Mutational analysis of a nanobody designed against acylphosphatase

The target is an acylphosphatase from Actinomycetota.

Target sequence: MAVRRRVLVSGRVQGVFFREACRRRAEGEGVAGAIRNLPDGRVEASFEGDPDAVRRLVVWCRSGPPSATVEELEEIEEDPIGETGFRVL

Starting nanobody (VHH), numbered sequentially along the chain: QVQLQESGGGLVQAGGSLRLSCAVSGSLSSFYLVGWYRQAPGKQREFVASIFSDGYTIYRDSVKGRFTISRDNAKNTVYLQMNSLKPEDTAVYYCNAAEKRGGRYFRLEDYWGQGTQVTVSS

This is the structural model for those sequences.
Amino acid sequence: MAVRRRVLVSGRVQGVFFREACRRRAEGEGVAGAIRNLPDGRVEASFEGDPDAVRRLVVWCRSGPPSATVEELEEIEEDPIGETGFRVL
Amino acid sequence: QVQLQESGGGLVQAGGSLRLSCAVSGSLSSFYLVGWYRQAPGKQREFVASIFSDGYTIYRDSVKGRFTISRDNAKNTVYLQMNSLKPEDTAVYYCNAAEKRGGRYFRLEDYWGQGTQVTVSS
Repeated sequence: MAVRRRVLVSGRVQGVFFREACRRRAEGEGVAGAIRNLPDGRVEASFEGDPDAVRRLVVWCRSGPPSATVEELEEIEEDPIGETGFRVL
Repeated sequence: QVQLQESGGGLVQAGGSLRLSCAVSGSLSSFYLVGWYRQAPGKQREFVASIFSDGYTIYRDSVKGRFTISRDNAKNTVYLQMNSLKPEDTAVYYCNAAEKRGGRYFRLEDYWGQGTQVTVSS
């Protein structure tokens, strides 16, 4: 059964290739969703797919790419919506 | 108060093995996930491995196949078996425990140990 998880990532997370690194990992894991920079400086991502693959992506988001400094991550459990592909917004 | 105490660090030759232990106060099974991070001088702390309360494990790519995380709930202890050690594994290793705060909208509250030094020489 697919799961869907939204995350909000705070810290030095914009301008550090966070979105592109996340897209590459999500595609490699077969996880659908999207990622974007928010005007308030956070990164927001949604992940939908295999429960274990989604867990791996969320754990990765707690550290991010090498240039990032993640200070906080908030998670929202959502119902799956049948999303396909992973987009950078 | 949650307390984490690491042990098992030391000096080891490349190719060698060490087992790190993290004793966790209270009930280990109540944490959402527990794991290990490491920090080399002049670098950011980086993820090494974690184990979820249901036993699912996640590893940093560079340690897969060499490191194994495990837990003993009866002893409230988490282990990191480190085999085939390389000089680039030299770092202070920190135990981390993360407590879930909330329901469908949640965050993790992290607790950290003081660290144990691992030094891998040629």

All structures and binding outcomes described here are computed predictions, with no measurement of affinity to support them.

Step 1. Mutating aspartate 110 to histidine in the nanobody's CDR3 makes predicted binding much weaker. Asp110 forms a salt bridge with Arg62, on a helix of the target, whereas the mutant cannot be placed on the target with confidence. Histidine is mostly uncharged at neutral pH, so loss of the charge pair is a likely cause.

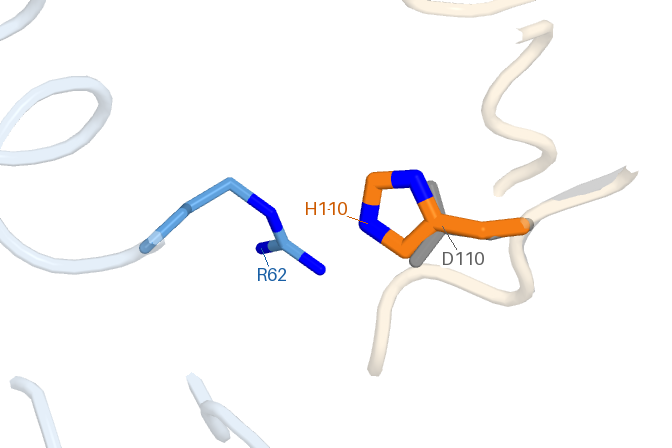
Aspartate 110 (gray) to histidine (orange) beside target Arg62 (blue), with the mutant overlaid on the earlier pose. The close-ups each come from a single predicted structure, whose polar contacts are dashed; the text counts only contacts that most of the models share.

Step 2. In CDR1, tyrosine 32 to arginine is far inferior to the starting design by the score. Tyr32 only grazes target Arg5 and Glu75, and the mutant yields no reliable pose. Arginine might pair with the glutamate but could also be repelled by Arg5; such faint original contacts do not explain the size of the loss.

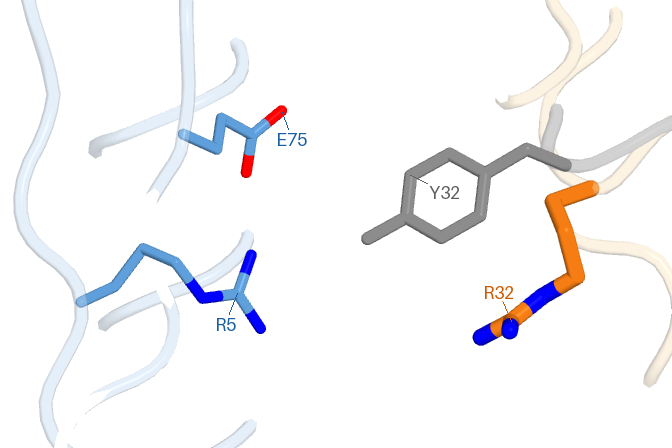
Tyrosine 32 to arginine, superimposed on the earlier pose, with target Arg5 and Glu75.

Step 3. Serine 50 to phenylalanine, in CDR2, gives weaker predicted binding. Both side chains make only marginal contact with target Val59. The ring thus adds bulk without gaining real hydrophobic packing. It may crowd its neighbours, although the contacts do not establish this.

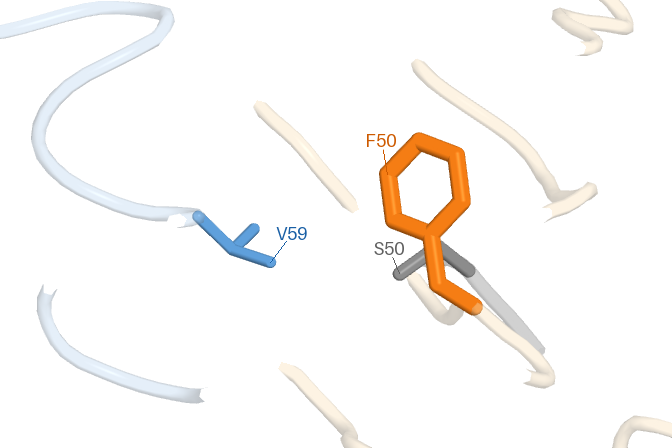
Serine 50 to phenylalanine, shown with target Val59.

Step 4. With arginine 104 to tryptophan in CDR3, predicted binding is much weaker. Arg104 lies against target Glu77, hydrogen-bonds to its backbone and forms a salt bridge with target Asp79. Tryptophan keeps the main-chain pairing with Glu77 but rests on target Ile76 and loses the salt bridge. A new hydrogen bond from nanobody Asn96 to target Arg62 does not compensate, suggesting that this acidic stretch suits a positive charge better than a large ring.

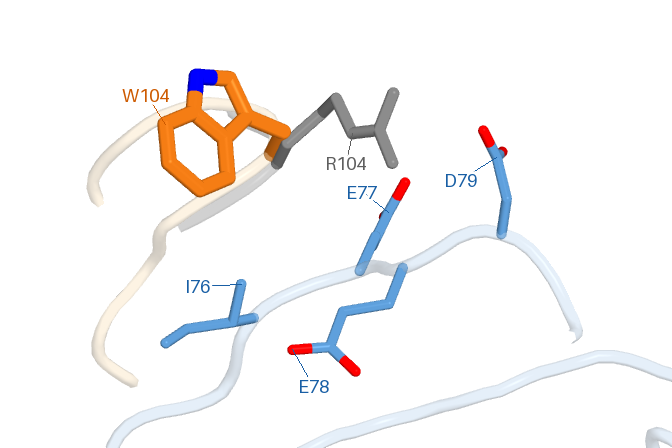
Arginine 104 to tryptophan alongside target Ile76, Glu77, Glu78 and Asp79.

Step 5. The CDR1 mutation leucine 33 to tyrosine proves far inferior by the score. Leu33 has no persistent contact with the target, yet the mutant lacks a dependable binding mode. Direct contacts offer no explanation, though the larger side chain could disturb the arrangement of the binding loops.

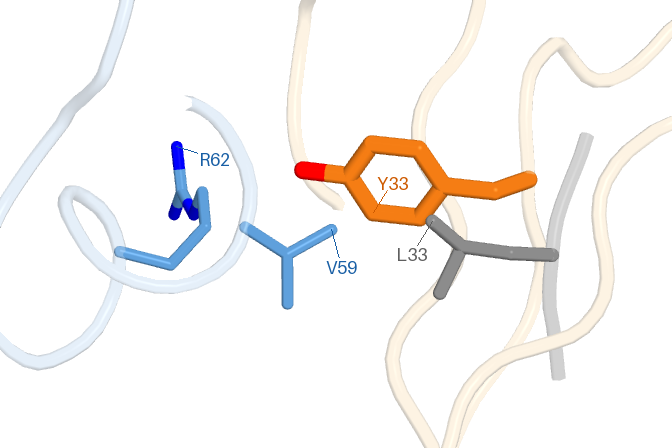
Leucine 33 to tyrosine, shown with target Val59 and Arg62.

Step 6. Changing leucine 108 to threonine in CDR3 leaves predicted binding much weaker than in the starting design. Leu108 brushes target Arg62, Leu73 and Glu75; with threonine, the placement of the nanobody becomes uncertain. A shorter, polar, beta-branched residue may support the loop less well, but the light contacts leave the cause open.

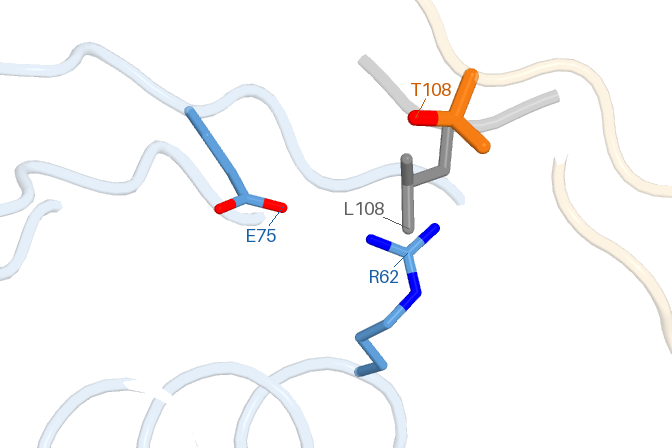
Leucine 108 to threonine, overlaid on the earlier pose, with target Arg62 and Glu75.

Step 7. Tyrosine 105 to arginine, also in CDR3, makes predicted binding stronger. Tyrosine lies against Glu74 and Ile76 on a target strand and donates a hydrogen bond to Glu74. Arginine preserves the packing on both and turns the polar contact into a salt bridge. The gain plausibly comes from matching the strand's negative charge while still covering its surface. This variant becomes the best design so far.

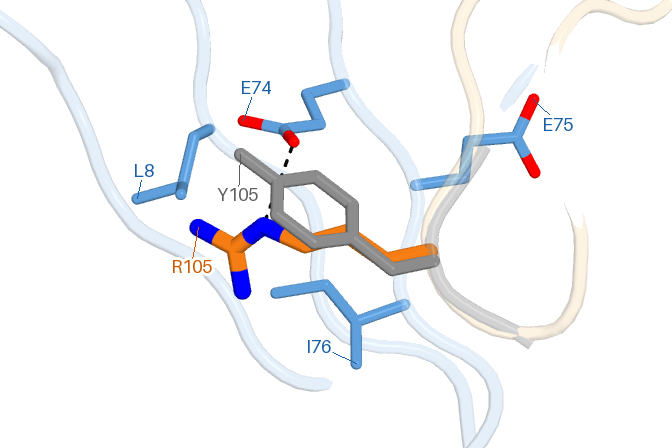
Tyrosine 105 to arginine among target Leu8, Glu74, Glu75 and Ile76.

Step 8. Introduced into the Arg105 design, phenylalanine 52 to isoleucine in CDR2 is far inferior by the score. Isoleucine still meets target Arg55 and Val59, but the surrounding interface rearranges. Nanobody Phe47 loses target Val59, and nanobody Tyr56 no longer rests on target Asp52 and Arg55. Instead, nanobody Tyr32, Leu33 and Gln44 reach target Val59, Arg62 and Arg12, respectively. The phenyl ring may therefore help seat its neighbours against the helix.

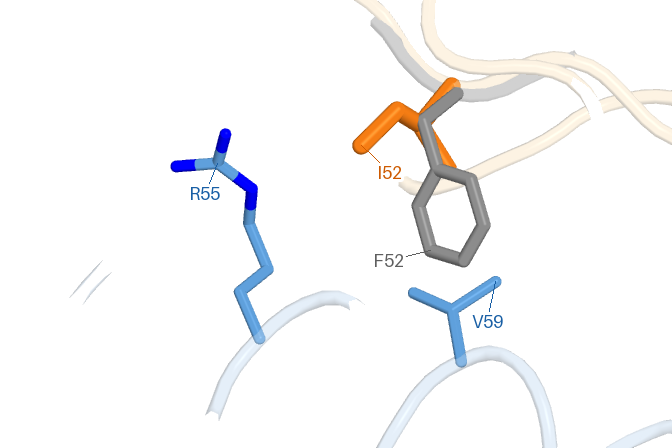
Phenylalanine 52 to isoleucine with target Arg55 and Val59, the earlier nanobody overlaid on the new pose.

Step 9. Leucine 108 to isoleucine results in much weaker predicted binding. In the best design so far, Leu108 leans on target Arg62. Isoleucine gives this up and forms a main-chain hydrogen bond with target Leu73, while nanobody Leu33 and Asn96 engage Arg62. Isoleucine and threonine both branch at the beta carbon, so their shared outcome suggests that this shape fits the position poorly.

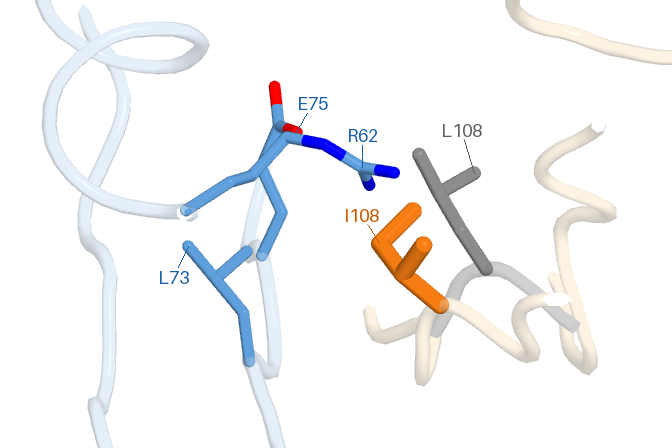
Leucine 108 to isoleucine, shown with target Arg62, Leu73 and Glu75.

Step 10. For phenylalanine 106 to tyrosine in CDR3, the result is far inferior by the score. Phe106 pairs with the backbone of target Glu75 and lies across Glu75 and Glu77. Tyrosine keeps the Glu75 contacts and adds a hydrogen bond there, but leaves Glu77, and the pose shifts. Accommodating the hydroxyl may draw the ring out of a more favourable position.

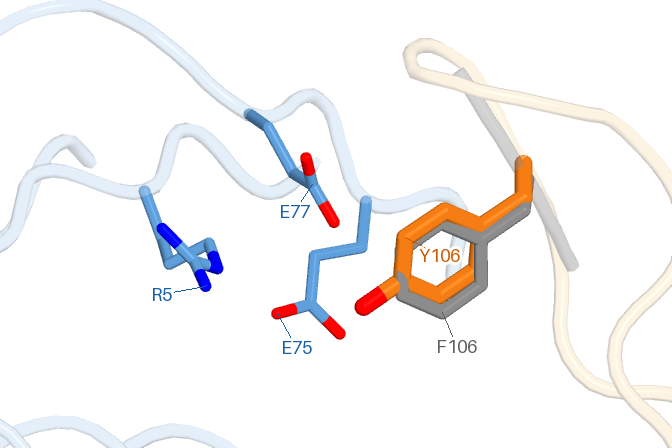
Phenylalanine 106 to tyrosine beside target Arg5, Glu75 and Glu77.

Step 11. The CDR2 mutation isoleucine 58 to valine is superior by the score. Isoleucine contacts Arg55, Arg56 and Val59 on the target helix; valine, shorter by one carbon, retains Arg56 and Val59. Elsewhere, Asp61 of the nanobody framework gains a salt bridge with target Arg25. The smaller residue may let the surfaces settle so that this pair can form. Val58 is carried forward with Arg105.

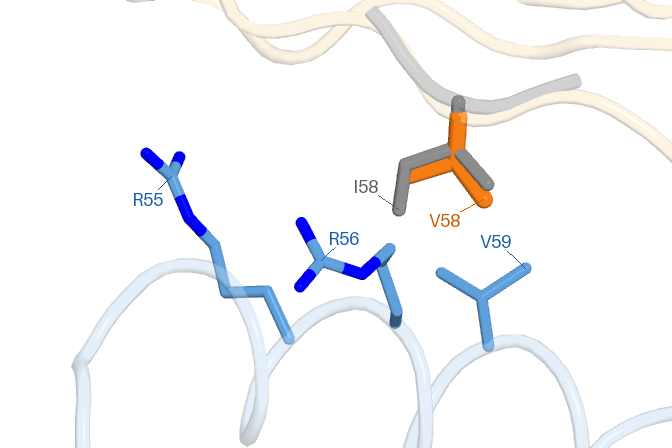
Isoleucine 58 to valine with target Arg55, Arg56 and Val59.

Step 12. Tyrosine 32 to threonine makes predicted binding much weaker than in the best design so far. Again the tyrosine only skims target Arg5 and Glu75, and again its replacement leaves no trustworthy pose. Since a small neutral residue fares poorly as well as arginine, charge repulsion cannot be the whole explanation. The ring may instead help organise the loops.

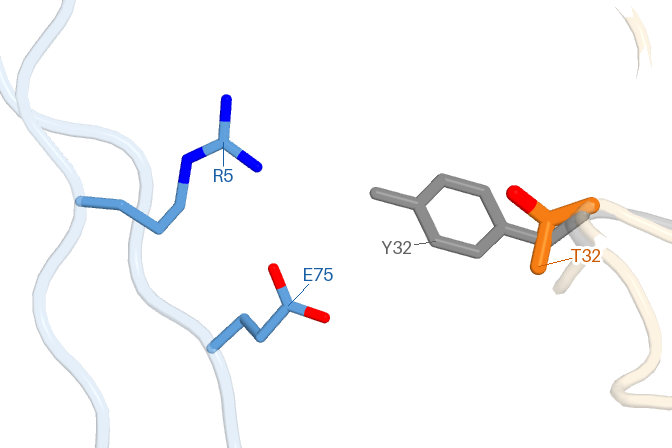
Tyrosine 32 to threonine, superimposed on the earlier pose, with target Arg5 and Glu75.

Step 13. Mutation of arginine 107 to asparagine in CDR3 is far inferior by the score. Arg107 extends over target Glu72 and Glu74 and forms a salt bridge with Glu72, while the mutant has no well-defined position on the target. Asparagine is short and neutral, and probably supplies neither the reach nor the charge suited to this acidic strand.

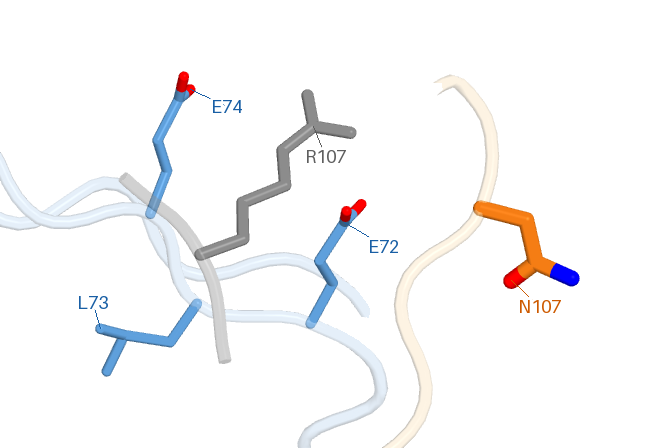
Arginine 107 to asparagine, overlaid on the earlier pose, with target Glu72, Leu73 and Glu74.

Step 14. With phenylalanine 52 to proline, predicted binding becomes much weaker. The ring that covers target Arg55 and Val59 is removed, and no convincing complex emerges. Proline also constrains the backbone and may distort CDR2. Together with the isoleucine result, this points to a need for the size and flat shape of phenylalanine.

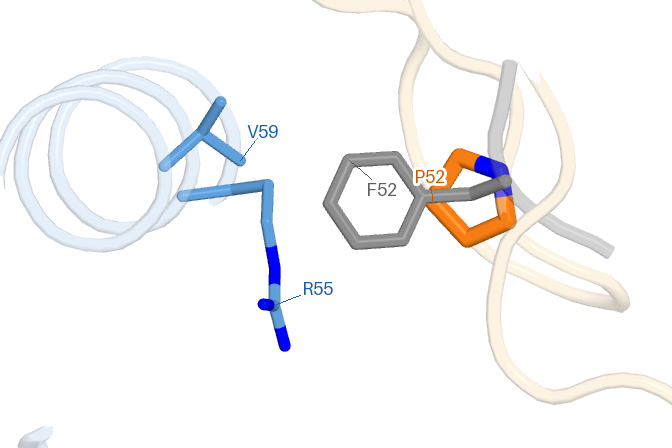
Phenylalanine 52 to proline, shown with target Arg55 and Val59.

Step 15. In CDR2, tyrosine 56 to leucine gives stronger predicted binding. Leucine maintains the packing against target Asp52 and Arg55 but loses the hydrogen bond to target Arg56, which therefore appears dispensable. Nanobody Tyr32 gains a hydrogen bond to target Arg5, while nanobody Asp54 comes close to the like charge of target Asp52. A better overall fit may outweigh that repulsion, although the contacts do not settle the matter. Leu56 joins the best design so far.

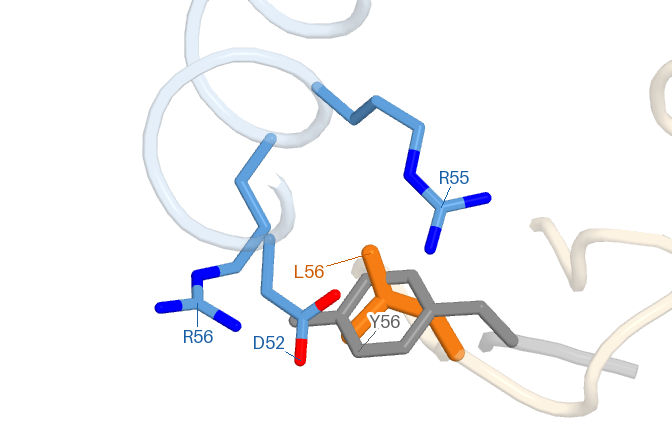
Tyrosine 56 to leucine beside target Asp52, Arg55 and Arg56.

Step 16. Arginine 104 to lysine leaves predicted binding essentially unchanged. Lysine retains the main-chain pairing and packing with target Glu77, but not the additional hydrogen bond or the salt bridge to target Asp79. Nanobody Tyr32 and Phe106 lose their contacts with target Arg5 and Glu77, respectively, while nanobody Asp54 is no longer close to target Asp52. Set against the tryptophan result, this suggests that a flexible, positive side chain matters more than the particular salt bridge. Arg104 is kept.

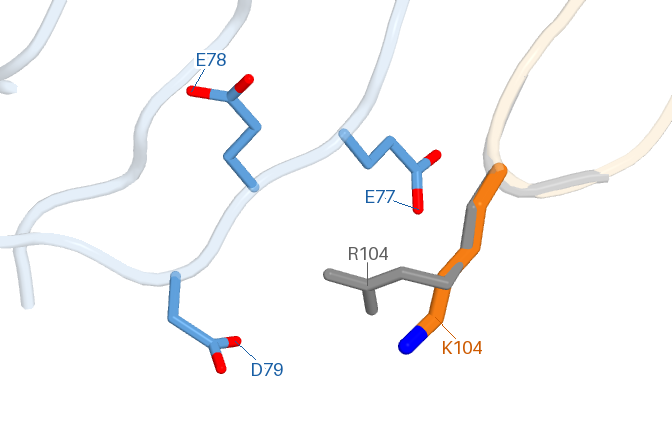
Arginine 104 to lysine alongside target Glu77, Glu78 and Asp79.

The best design overall combines tyrosine 105 to arginine, isoleucine 58 to valine and tyrosine 56 to leucine. Its predicted binding is much stronger than that of the starting nanobody, and its interface is modelled with confidence.

Final sequence: QVQLQESGGGLVQAGGSLRLSCAVSGSLSSFYLVGWYRQAPGKQREFVASIFSDGLTVYRDSVKGRFTISRDNAKNTVYLQMNSLKPEDTAVYYCNAAEKRGGRRFRLEDYWGQGTQVTVSS

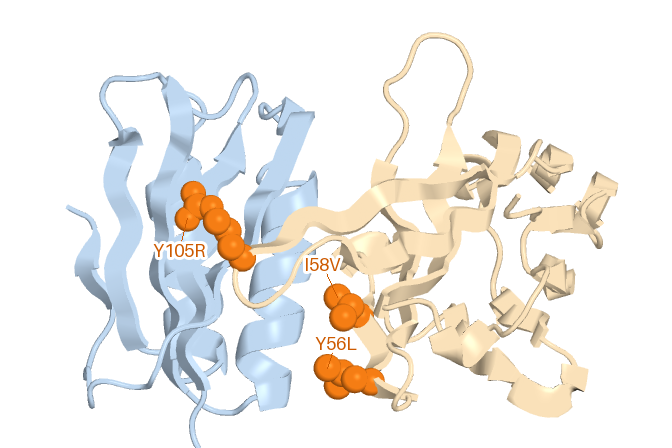
The final complex, with the target in pale blue, the nanobody in pale orange and the mutated side chains as orange spheres.

The predictions favour a binder that serves two different surfaces of this target. Along the acidic stretch from target Glu72 to Asp79, they favour a CDR3 that pairs with the backbone through positions 104 and 106 and presents long, positive side chains. These are arginine at 105 and 107, and arginine or lysine at 104. Nanobody Lys100 also forms a salt bridge with target Glu77, although its importance is untested. Position 106 does better with phenylalanine than with tyrosine.

On the helical surface bearing target Arg55, Arg56 and Val59, the predictions favour hydrophobic packing of the appropriate size: phenylalanine at nanobody position 52, leucine at 56 and valine at 58, alongside framework Phe47. Acidic nanobody residues complement the arginines in this region. Asp54 meets target Arg55 and Asp61 meets target Arg25, while Asp110 pairs with target Arg62 in the starting design.

The changes to avoid, according to the predictions, are removing the charge at nanobody positions 104, 107 or 110, placing bulky rings at 33 or 50, introducing beta-branched residues in place of Leu108, and giving up the aromatic side chains at 32 or 52. Residues that make little direct contact with this target should not be assumed free to vary.